# Substitutions in an antibody Fv designed against Enterococcus phenylalanyl-tRNA synthetase subunit alpha

The starting design was an antibody Fv modelled against the alpha subunit of Enterococcus phenylalanyl-tRNA synthetase, possibly a single domain of it. Every structure and binding effect described here was computationally predicted, and none was measured.

Target: MGEEYIKKIYFIEETQNIEGSYVEVKTLFVYEDKEKAFLTFQNLSKKRTPFFGLILSEYKIKASESYFYQLLKRWAHLPADFYRTMTILNYQTLAEIKM

Starting design: VH: EVQLVESGGGLVQPGGSLRLSCAASGFTFSDYYIHWVRQAPGKGLEWVAVVRVISDRKNYADSVKGRFTISADTSKNTAYLQMNSLRAEDTAVYYCSRSGANNNNRLDYWGQGTLVTVSS VL: DIQMTQSPSSLSASVGDRVTITCRASQDNSNLLAWYQQKPGKAPKLLIYSADTLQSGVPSRFSGSRSGTDFTLTISSLQPEDFATYYCQQHHVRRIRWTFGQGTKVEIK

A model of the two together, with the target as the first chain:
């Protein structure tokens, strides 16, 4: 089981709404730094098309160092179900733009 | 005091339509998700639909997708479930509930429910 | 989608007994699982959220825990008012979907 730590992690995710249903969530960026996450979200919101929405989420999680490395450095290569294994202590939506 | 009050249930024939209402009070409506959860007679709970009030993001259970539409009206602090093409298996007590921005698995307040009966 | 399987489907126990109800997810998922109590003719009532956090106003005899894909609700000393059906409910992270288990009916005696 390796040693576990607590960190706040920031996700910027793309959303789509097809036929009135929330269809898909795609991870665009994962950050440890809250201010970098907000800056990236603001920049994306200026470039976004009417085709999809954006969510910026804060997660307080508990995990091994290896798990944090995967999230922070390898997130673009992780399978979709990897994110379902997070041990979440708290989470909230910090910002959202709908389509 | 947080309250959720459902209304609009009744008897309807198969293929018919009904609109349920969920009137909210005692909290900031736009900060929440509103859910519909149903329970057929003698059966368990089934999650049906959700809307994030401020952004109008929605999702549905596969069993109702294409037939039901959830919505929220912030000027009336009320969520709705428009049910079309009703079937006998849609017969249930329909509850509304809320979940907060901080924790979406926490359906902390529920209405009393409204009965929908779909029968010839 | 993730299936939530509760066990047992029903049980009978005496006042004062320790009762354990299990909910198993068909796949690994987060700790965003809640437990609800429902008495006949009433709306469900939230007991536990985030697997192990007690909702305000819920008696301390209720507790929740997680081991892998197994989530457990424990009633340390069953009381007469605990006759009810209990449901687990999983929230799917990054998808705005919720899934209930099929329920466990607890009968006193």
């Amino acid at each position: 089981m390796g040693e576990e730590y607590i960190k706040k992690i920031y996700f910027i995710e793309e959303t789509q709404n097809i036929e009135g249903s929330y269809v898909e969530v795609k991870t665009l960026f994962v950050y440890e730094d809250k201010e970098k996450a907000f800056l990236t979200f603001q920049n994306l919101s200026k470039k976004r098309t009417p085709f999809f929405g954006l969510i910026l989420s804060e997660y307080k999680i508990k995990a091994s160092e290896s798990y944090f490395y995967q999230l922070l450095k390898r997130w673009a290569h992780l399978p979709a179900d990897f994110y379902r294994t997070m041990t979440i202590l708290n989470y909230q939506t910090l910002a959202e733009i709908k389509m | 005091e947080v309250q959720l009050v459902e209304s609009g249930g009744g008897l309807v024939q198969p293929g018919g339509s009904l609109r349920l209402s969920c009137a909210a009070s005692g909290f900031t409506f736009s900060d929440y998700y509103i859910h519909w959860v149903r329970q057929a007679p003698g059966k368990g709970l089934e999650w049906v639909a959700v809307v994030r009030v401020i952004s109008d993001r929605k999702n549905y259970a596969d069993s109702v997708k294409g037939r039901f539409t959830i919505s929220a009206d912030t000027s009336k602090n009320t969520a709705y479930l428009q049910m079309n093409s009703l079937r006998a298996e849609d017969t249930a007590v329909y509850y509304c509930s809320r979940s907060g921005a901080n924790n979406n698995n926490r359906l902390d307040y529920w209405g009393q429910g409204t009965l929908v009966t779909v029968s010839s | 989608d993730i299936q939530m399987t509760q066990s047992p489907s029903s049980l009978s126990a005496s006042v004062g007994d320790r009762v354990t109800i299990t909910c198993r997810a068909s796949q690994d998922n987060s700790n965003l699982l809640a437990w609800y109590q429902q008495k006949p003719g009433k709306a469900p009532k939230l007991l536990i959220y985030s697997a192990d956090t007690l909702q305000s106003g819920v008696p301390s005899r209720f507790s929740g825990s997680r081991s892998g894909t197994d989530f457990t609700l424990t009633i340390s000393s069953l009381q007469p008012e605990d006759f009810a059906t209990y449901y687990c409910q999983q929230h799917h992270v990054r998808r705005i979907r919720w899934t209930f288990g099929q329920g466990t009916k607890v009968e006193i005696k």

Numbering is sequential along each chain. Binder residues are marked VH or VL, and unmarked residues belong to the target.

CDR-H2 gathered around Glu96, which formed salt bridges with VH Arg52 and VH Arg57 and a hydrogen bond with VH Ser55, while VH Lys58 paired backbones with Tyr22. CDR-H3 met Tyr91. CDR-L1 ran from helical Arg84 to the loop residue Ile88, and CDR-L3 reached Glu13, Tyr59 and Tyr91. Each variant was made from, and compared with, the best design so far, called the incumbent.

## 1. VL Leu32Arg

Changing VL leucine 32 to arginine in CDR-L1 gave a predicted loss. The leucine had rested against Ile88 and Tyr91, whereas the variant could not be placed reliably. A long, charged side chain probably suited this nonpolar patch poorly.

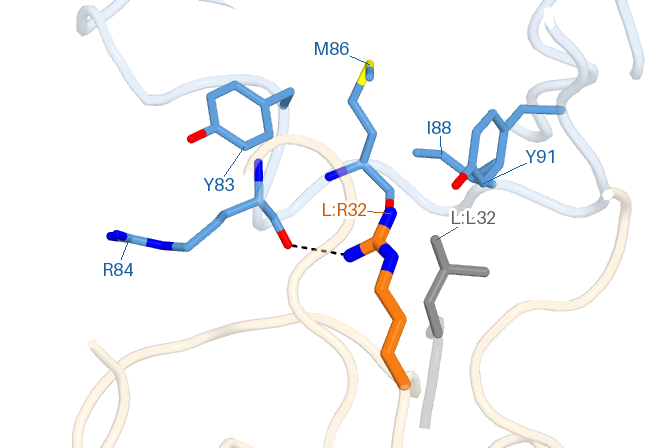
VL leucine 32 to arginine near Ile88 and Tyr91, with the old side chain gray, the new one orange and target residues blue. Each close-up shows one of several predicted models, with close polar atoms joined by dashes; some don't hold up in repeat predictions, and the text doesn't count them.

## 2. VL Asp28Glu

With VL aspartate 28 changed to glutamate, predicted binding was essentially unchanged. This CDR-L1 aspartate had grazed Arg84 and Thr85, and the longer acid merely grazed Arg84, without forming a salt bridge. VH Arg52 also lost its packing against Thr93. The starting design remained the incumbent.

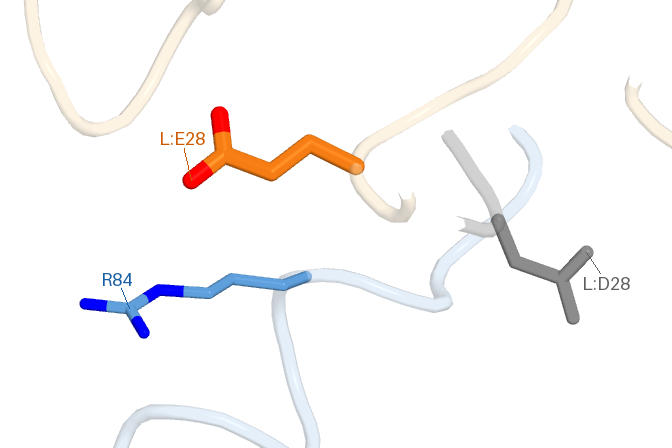
VL aspartate 28 to glutamate beside Arg84, with the old binder laid onto the new pose.

## 3. VL Leu32Trp

Substituting VL leucine 32 to tryptophan produced a predicted loss. The binding mode became uncertain, so no new contacts could be assigned. Although tryptophan is hydrophobic, its rigid rings may have been too bulky for leucine's place against Ile88 and Tyr91.

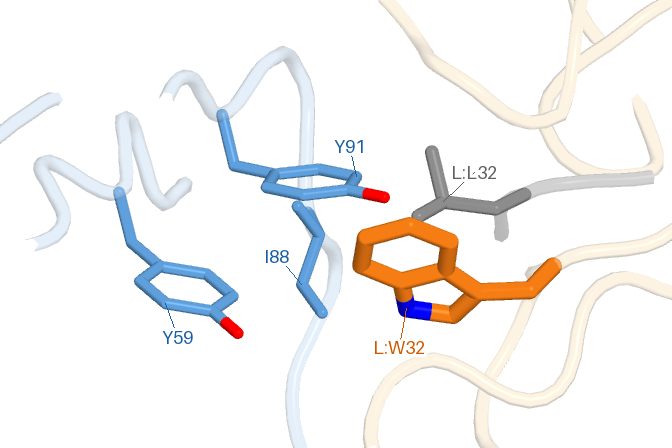
VL leucine 32 to tryptophan, shown with Tyr59, Ile88 and Tyr91.

## 4. VL Arg94Lys

VL lysine replaced arginine at position 94 in CDR-L3, for a predicted gain. The arginine had formed a salt bridge with Glu13, hydrogen-bonded to Thr27 and leaned on Val25 and Tyr83. Lysine kept only the salt bridge, and VH Arg57 lost contact with Ile55. The slimmer cation may have been easier to accommodate, although the contacts alone did not explain the gain. This variant became the incumbent.

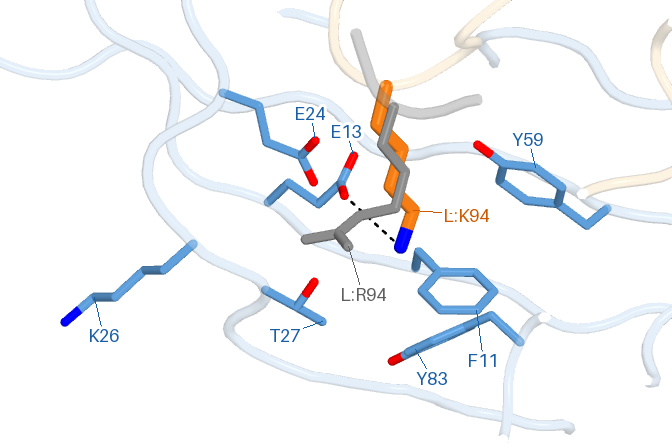
VL arginine 94 to lysine, with Glu13, Thr27 and Tyr83 among the surrounding residues.

## 5. VH Asn102Tyr

A predicted loss followed the substitution of VH asparagine 102 to tyrosine in CDR-H3. The asparagine had lain against Gln92, and no dependable pose emerged with tyrosine. A large ring perhaps crowded a spot suited to a small polar group.

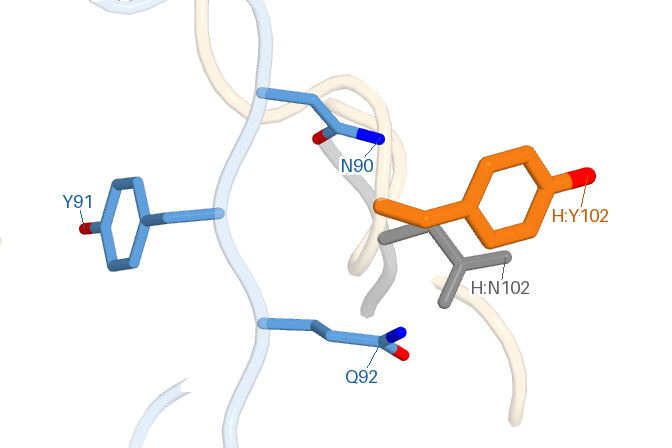
VH asparagine 102 to tyrosine near Asn90, Tyr91 and Gln92.

## 6. VH Arg57Ile

Changing VH arginine 57 to isoleucine caused a large predicted loss. This CDR-H2 arginine had packed against Tyr22 and Glu96 and paired with the latter's carboxylate. The variant's position was unresolved, but isoleucine has neither arginine's reach nor its charge, a plausible reason for the drop.

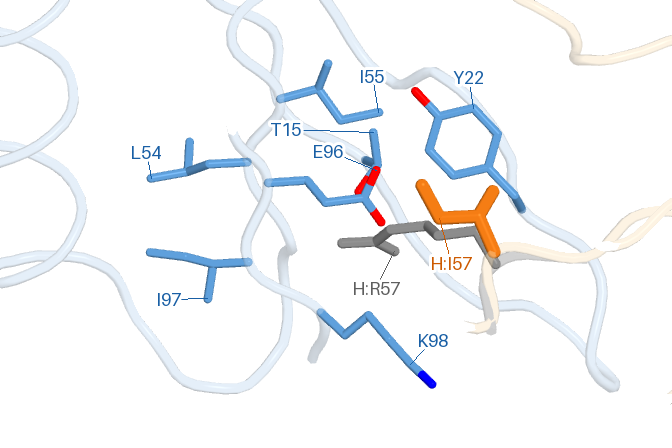
VH arginine 57 to isoleucine near Tyr22 and Glu96, with the variant laid onto the earlier design's pose.

## 7. VL Leu32Val

Shortening VL leucine 32 to valine brought a large predicted loss, and the docking was again uncertain. Valine is shorter and branches nearer the backbone, so it may have fallen short of Ile88 and Tyr91. Together, the substitutions here suggested that leucine's size and shape mattered beyond hydrophobicity alone.

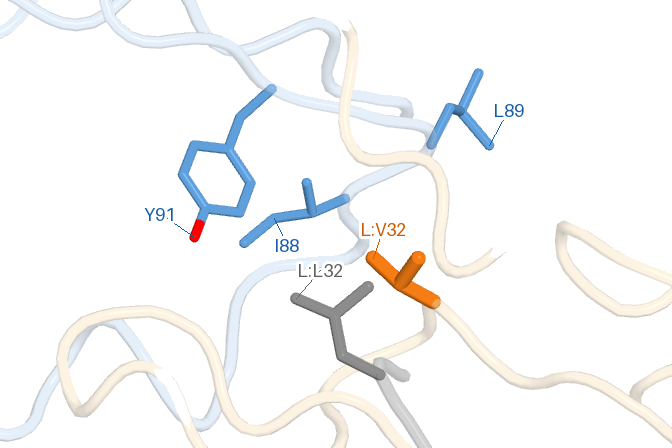
VL leucine 32 to valine, shown with Ile88, Leu89 and Tyr91.

## 8. VH Asp56Gly

The substitution of VH aspartate 56 to glycine in CDR-H2 resulted in a predicted loss. In the incumbent, the aspartate formed a salt bridge with Lys98. The variant lacked a trustworthy pose, possibly because glycine both removed that charge and loosened the loop.

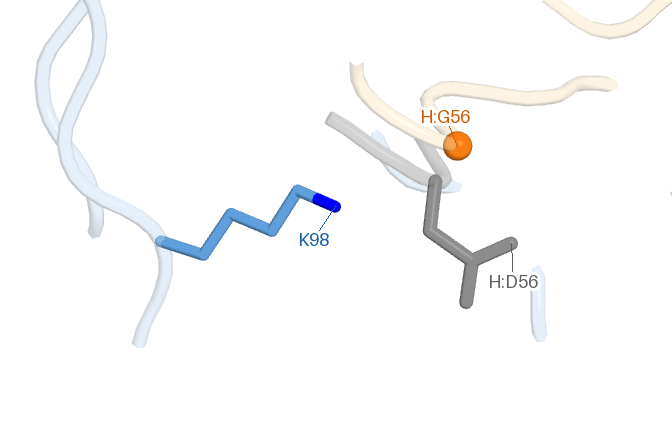
VH aspartate 56 to glycine beside Lys98.

## 9. VH Arg52His

For VH arginine 52 to histidine, the predicted loss was large. The CDR-H2 arginine had lain across Thr93 and formed a salt bridge with Glu96, and no convincing arrangement was found with histidine. Shorter and mostly neutral at physiological pH, histidine was presumably a poor partner for the acid.

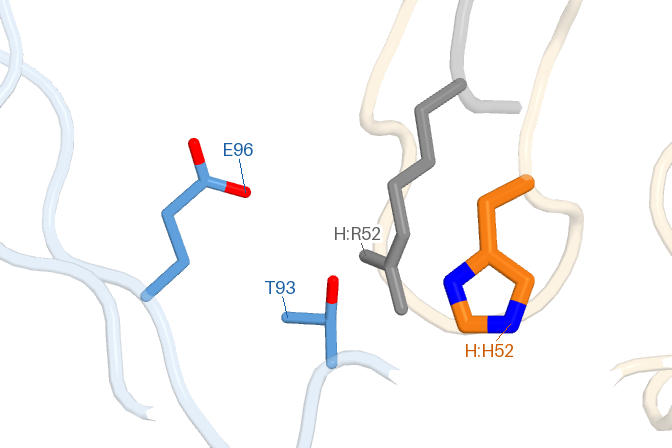
VH arginine 52 to histidine near Thr93 and Glu96.

## 10. VH Arg52Ile

VH arginine 52 to isoleucine likewise gave a large predicted loss, with an ill-defined binding mode. Isoleucine could in principle pack against Thr93, but it offers Glu96 no charge or side-chain hydrogen bond, which again pointed to the salt bridge.

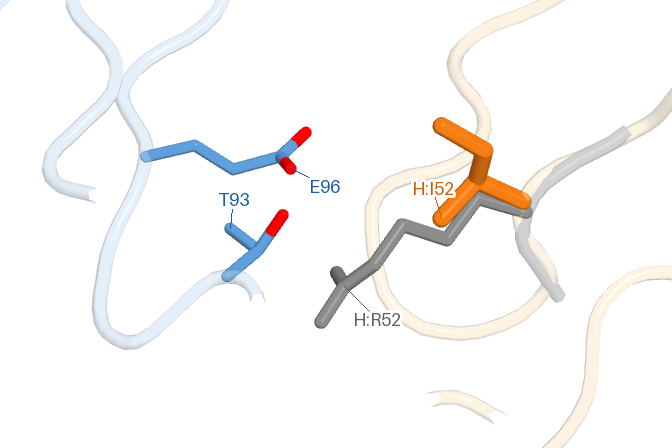
VH arginine 52 to isoleucine near Thr93 and Glu96, with the variant laid onto the earlier design's pose.

## 11. VH Ala101Glu

Changing VH alanine 101 to glutamate in CDR-H3 yielded a large predicted gain. Alanine had only brushed Tyr91 and Gln92. Glutamate packed along Tyr91, Gln92 and Thr93 and hydrogen-bonded to both the backbone and the side chain of Thr93. Its length apparently filled unused space and brought acceptors within reach of this strand's donors.

VH Arg57 also gained a hydrogen bond to Thr93, while VH Asn105 took over hydrogen bonding to Tyr91 from VH Asn104, which lost its packing there too. The variant became the incumbent, retaining VL Lys94.

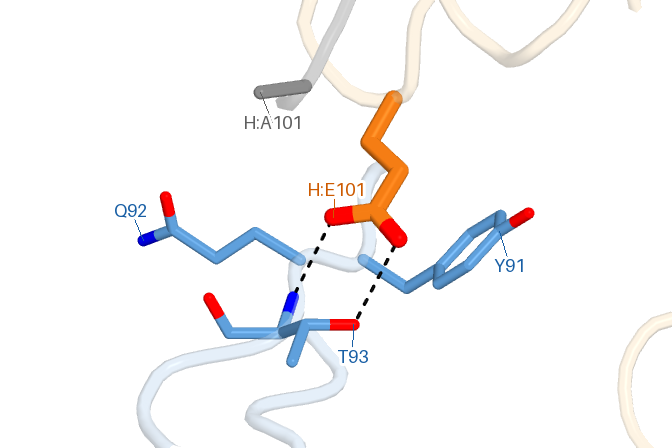
VH alanine 101 to glutamate alongside Tyr91, Gln92 and Thr93.

## 12. VH Arg52Tyr

A predicted loss accompanied VH arginine 52 to tyrosine. The ring made only glancing contact with Thr93, the salt bridge to Glu96 disappeared, and VL Asn31 stopped packing against Ile88. No replacement tried here preserved arginine's combination of length and positive charge, the likely common cause of the losses.

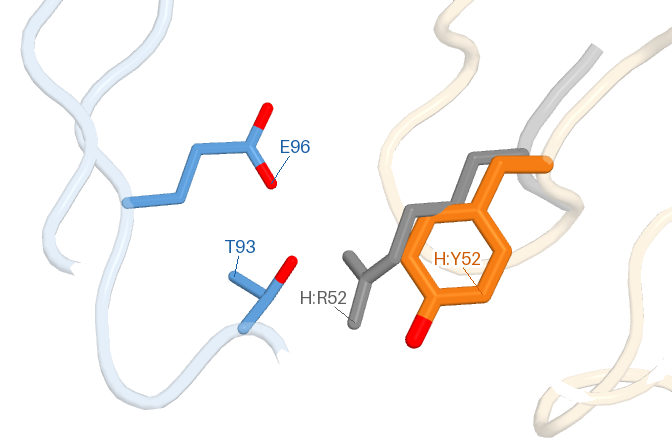
VH arginine 52 to tyrosine, shown with Thr93 and Glu96.

## 13. VH Ser55Gly

Trimming VH serine 55 to glycine in CDR-H2 led to a large predicted loss. The serine's hydrogen bond to Glu96 vanished, and the glycine backbone bonded to Lys98. The bond to Tyr91 also shifted from VH Asn105 back to VH Asn104. The backbone contact seemingly could not make up for the missing hydroxyl, and added flexibility may have contributed.

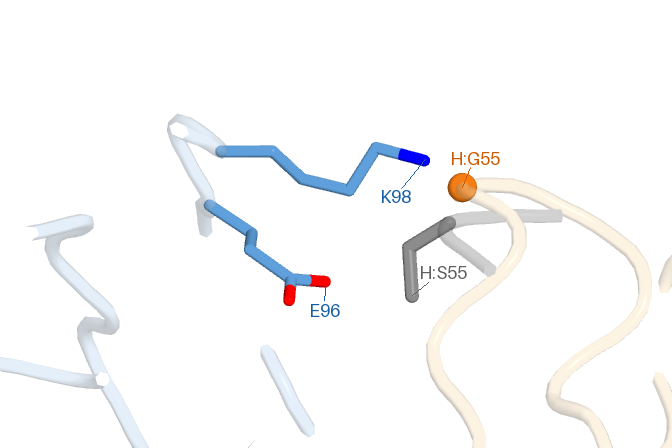
VH serine 55 to glycine near Glu96 and Lys98.

## 14. VL Asn29Met

Substituting VL asparagine 29 to methionine in CDR-L1 gave a predicted gain. The asparagine had packed against Arg84 and hydrogen-bonded to its backbone, whereas methionine only skimmed Arg84 and Thr85.

Farther away, VH Asn59 gained a hydrogen bond to the Tyr22 backbone, and framework VH Tyr60 packed against Gly20 and bonded through its backbone to Ser21. Tyr91 lost its hydrogen bonds with VH Asn105 and VL His91 and its packing with VL Leu32. The local contacts did not explain the gain, which may have reflected a resettling of the whole Fv. This variant was carried forward as the incumbent.

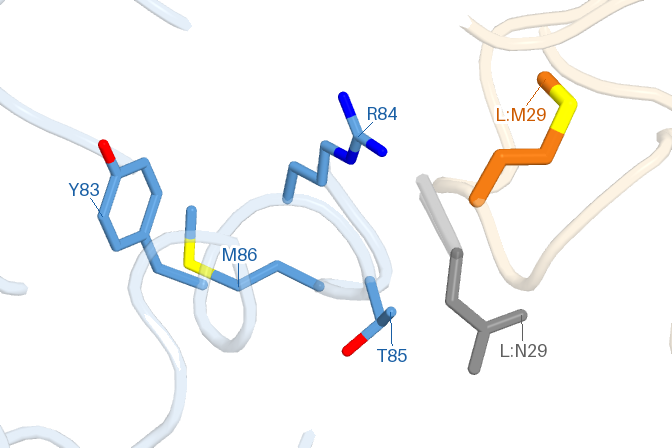
VL asparagine 29 to methionine beside Arg84 and Thr85.

## 15. VH Tyr33Arg

The predicted loss from VH tyrosine 33 to arginine, in CDR-H1, was large. Tyrosine had lightly touched Tyr91 and Thr93, and arginine only brushed Tyr91. However, VH Arg52 lost its packing against Thr93, and VH Ser55 lost both its packing and its hydrogen bond with Glu96. The ring may have supported CDR-H2, or the added charge may have repelled its arginines.

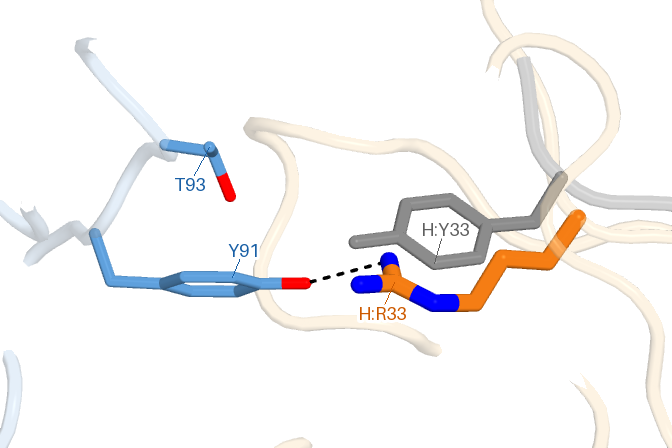
VH tyrosine 33 to arginine near Tyr91 and Thr93.

## 16. VL Asn31Gln

Lengthening VL asparagine 31 to glutamine in CDR-L1 produced a predicted loss. Asparagine had sat against Thr87 and Ile88 and hydrogen-bonded to the Ile88 backbone, but glutamine kept only the Thr87 contact. The extra methylene probably misaligned the amide. A like-charge approach between VL Arg95 and Arg84 disappeared without offsetting the loss.

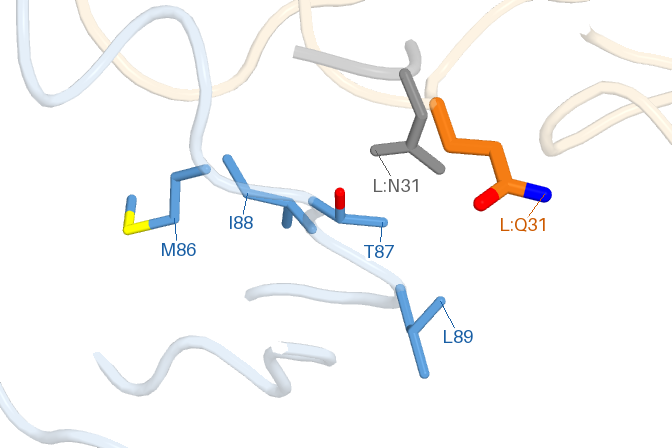
VL asparagine 31 to glutamine beside Thr87 and Ile88.

## 17. VH Asn59Gln

VH asparagine 59 to glutamine, in CDR-H2, left predicted binding about level. The hydrogen bond to the Tyr22 backbone gave way to faint contact with Ser21 and Tyr22, and VL Arg95 no longer lay close to Arg84. Either the bond mattered little or the changes cancelled. The incumbent was retained.

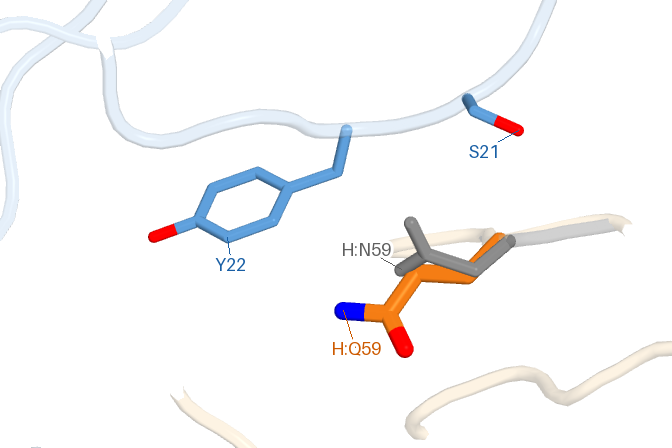
VH asparagine 59 to glutamine near Ser21 and Tyr22.

## Final design and the target's preferences

The best design was variant 14, combining VL Lys94, VH Glu101 and VL Met29. It showed a large predicted gain over the start and a confidently modelled interface.

Final design: VH: EVQLVESGGGLVQPGGSLRLSCAASGFTFSDYYIHWVRQAPGKGLEWVAVVRVISDRKNYADSVKGRFTISADTSKNTAYLQMNSLRAEDTAVYYCSRSGENNNNRLDYWGQGTLVTVSS VL: DIQMTQSPSSLSASVGDRVTITCRASQDMSNLLAWYQQKPGKAPKLLIYSADTLQSGVPSRFSGSRSGTDFTLTISSLQPEDFATYYCQQHHVKRIRWTFGQGTKVEIK

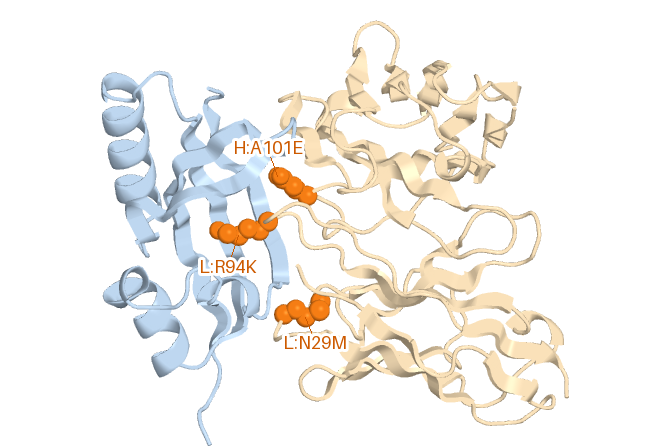
The whole final complex, with the target pale blue, the binder pale orange and side chains that differ from the start as orange spheres.

The predictions favored surrounding Glu96 with long cations at VH 52 and 57 and a small hydroxyl at VH 55, with an acid at VH 56 facing Lys98. Along Tyr91 to Thr93, they favored glutamate at VH 101 for packing and hydrogen bonding, and the small amide of asparagine at VH 102. Ile88 was best served by leucine at VL 32 and asparagine at VL 31, and Glu13 by lysine at VL 94. Tyrosine at VH 33 and methionine at VL 29 were preferred despite little direct contact, while VL 28 and VH 59 tolerated an extra methylene.

The predictions argued against removing the charges or hydroxyl from CDR-H2, altering the size of the side chains that met Ile88, or placing a bulky ring at VH 102 or arginine at VH 33.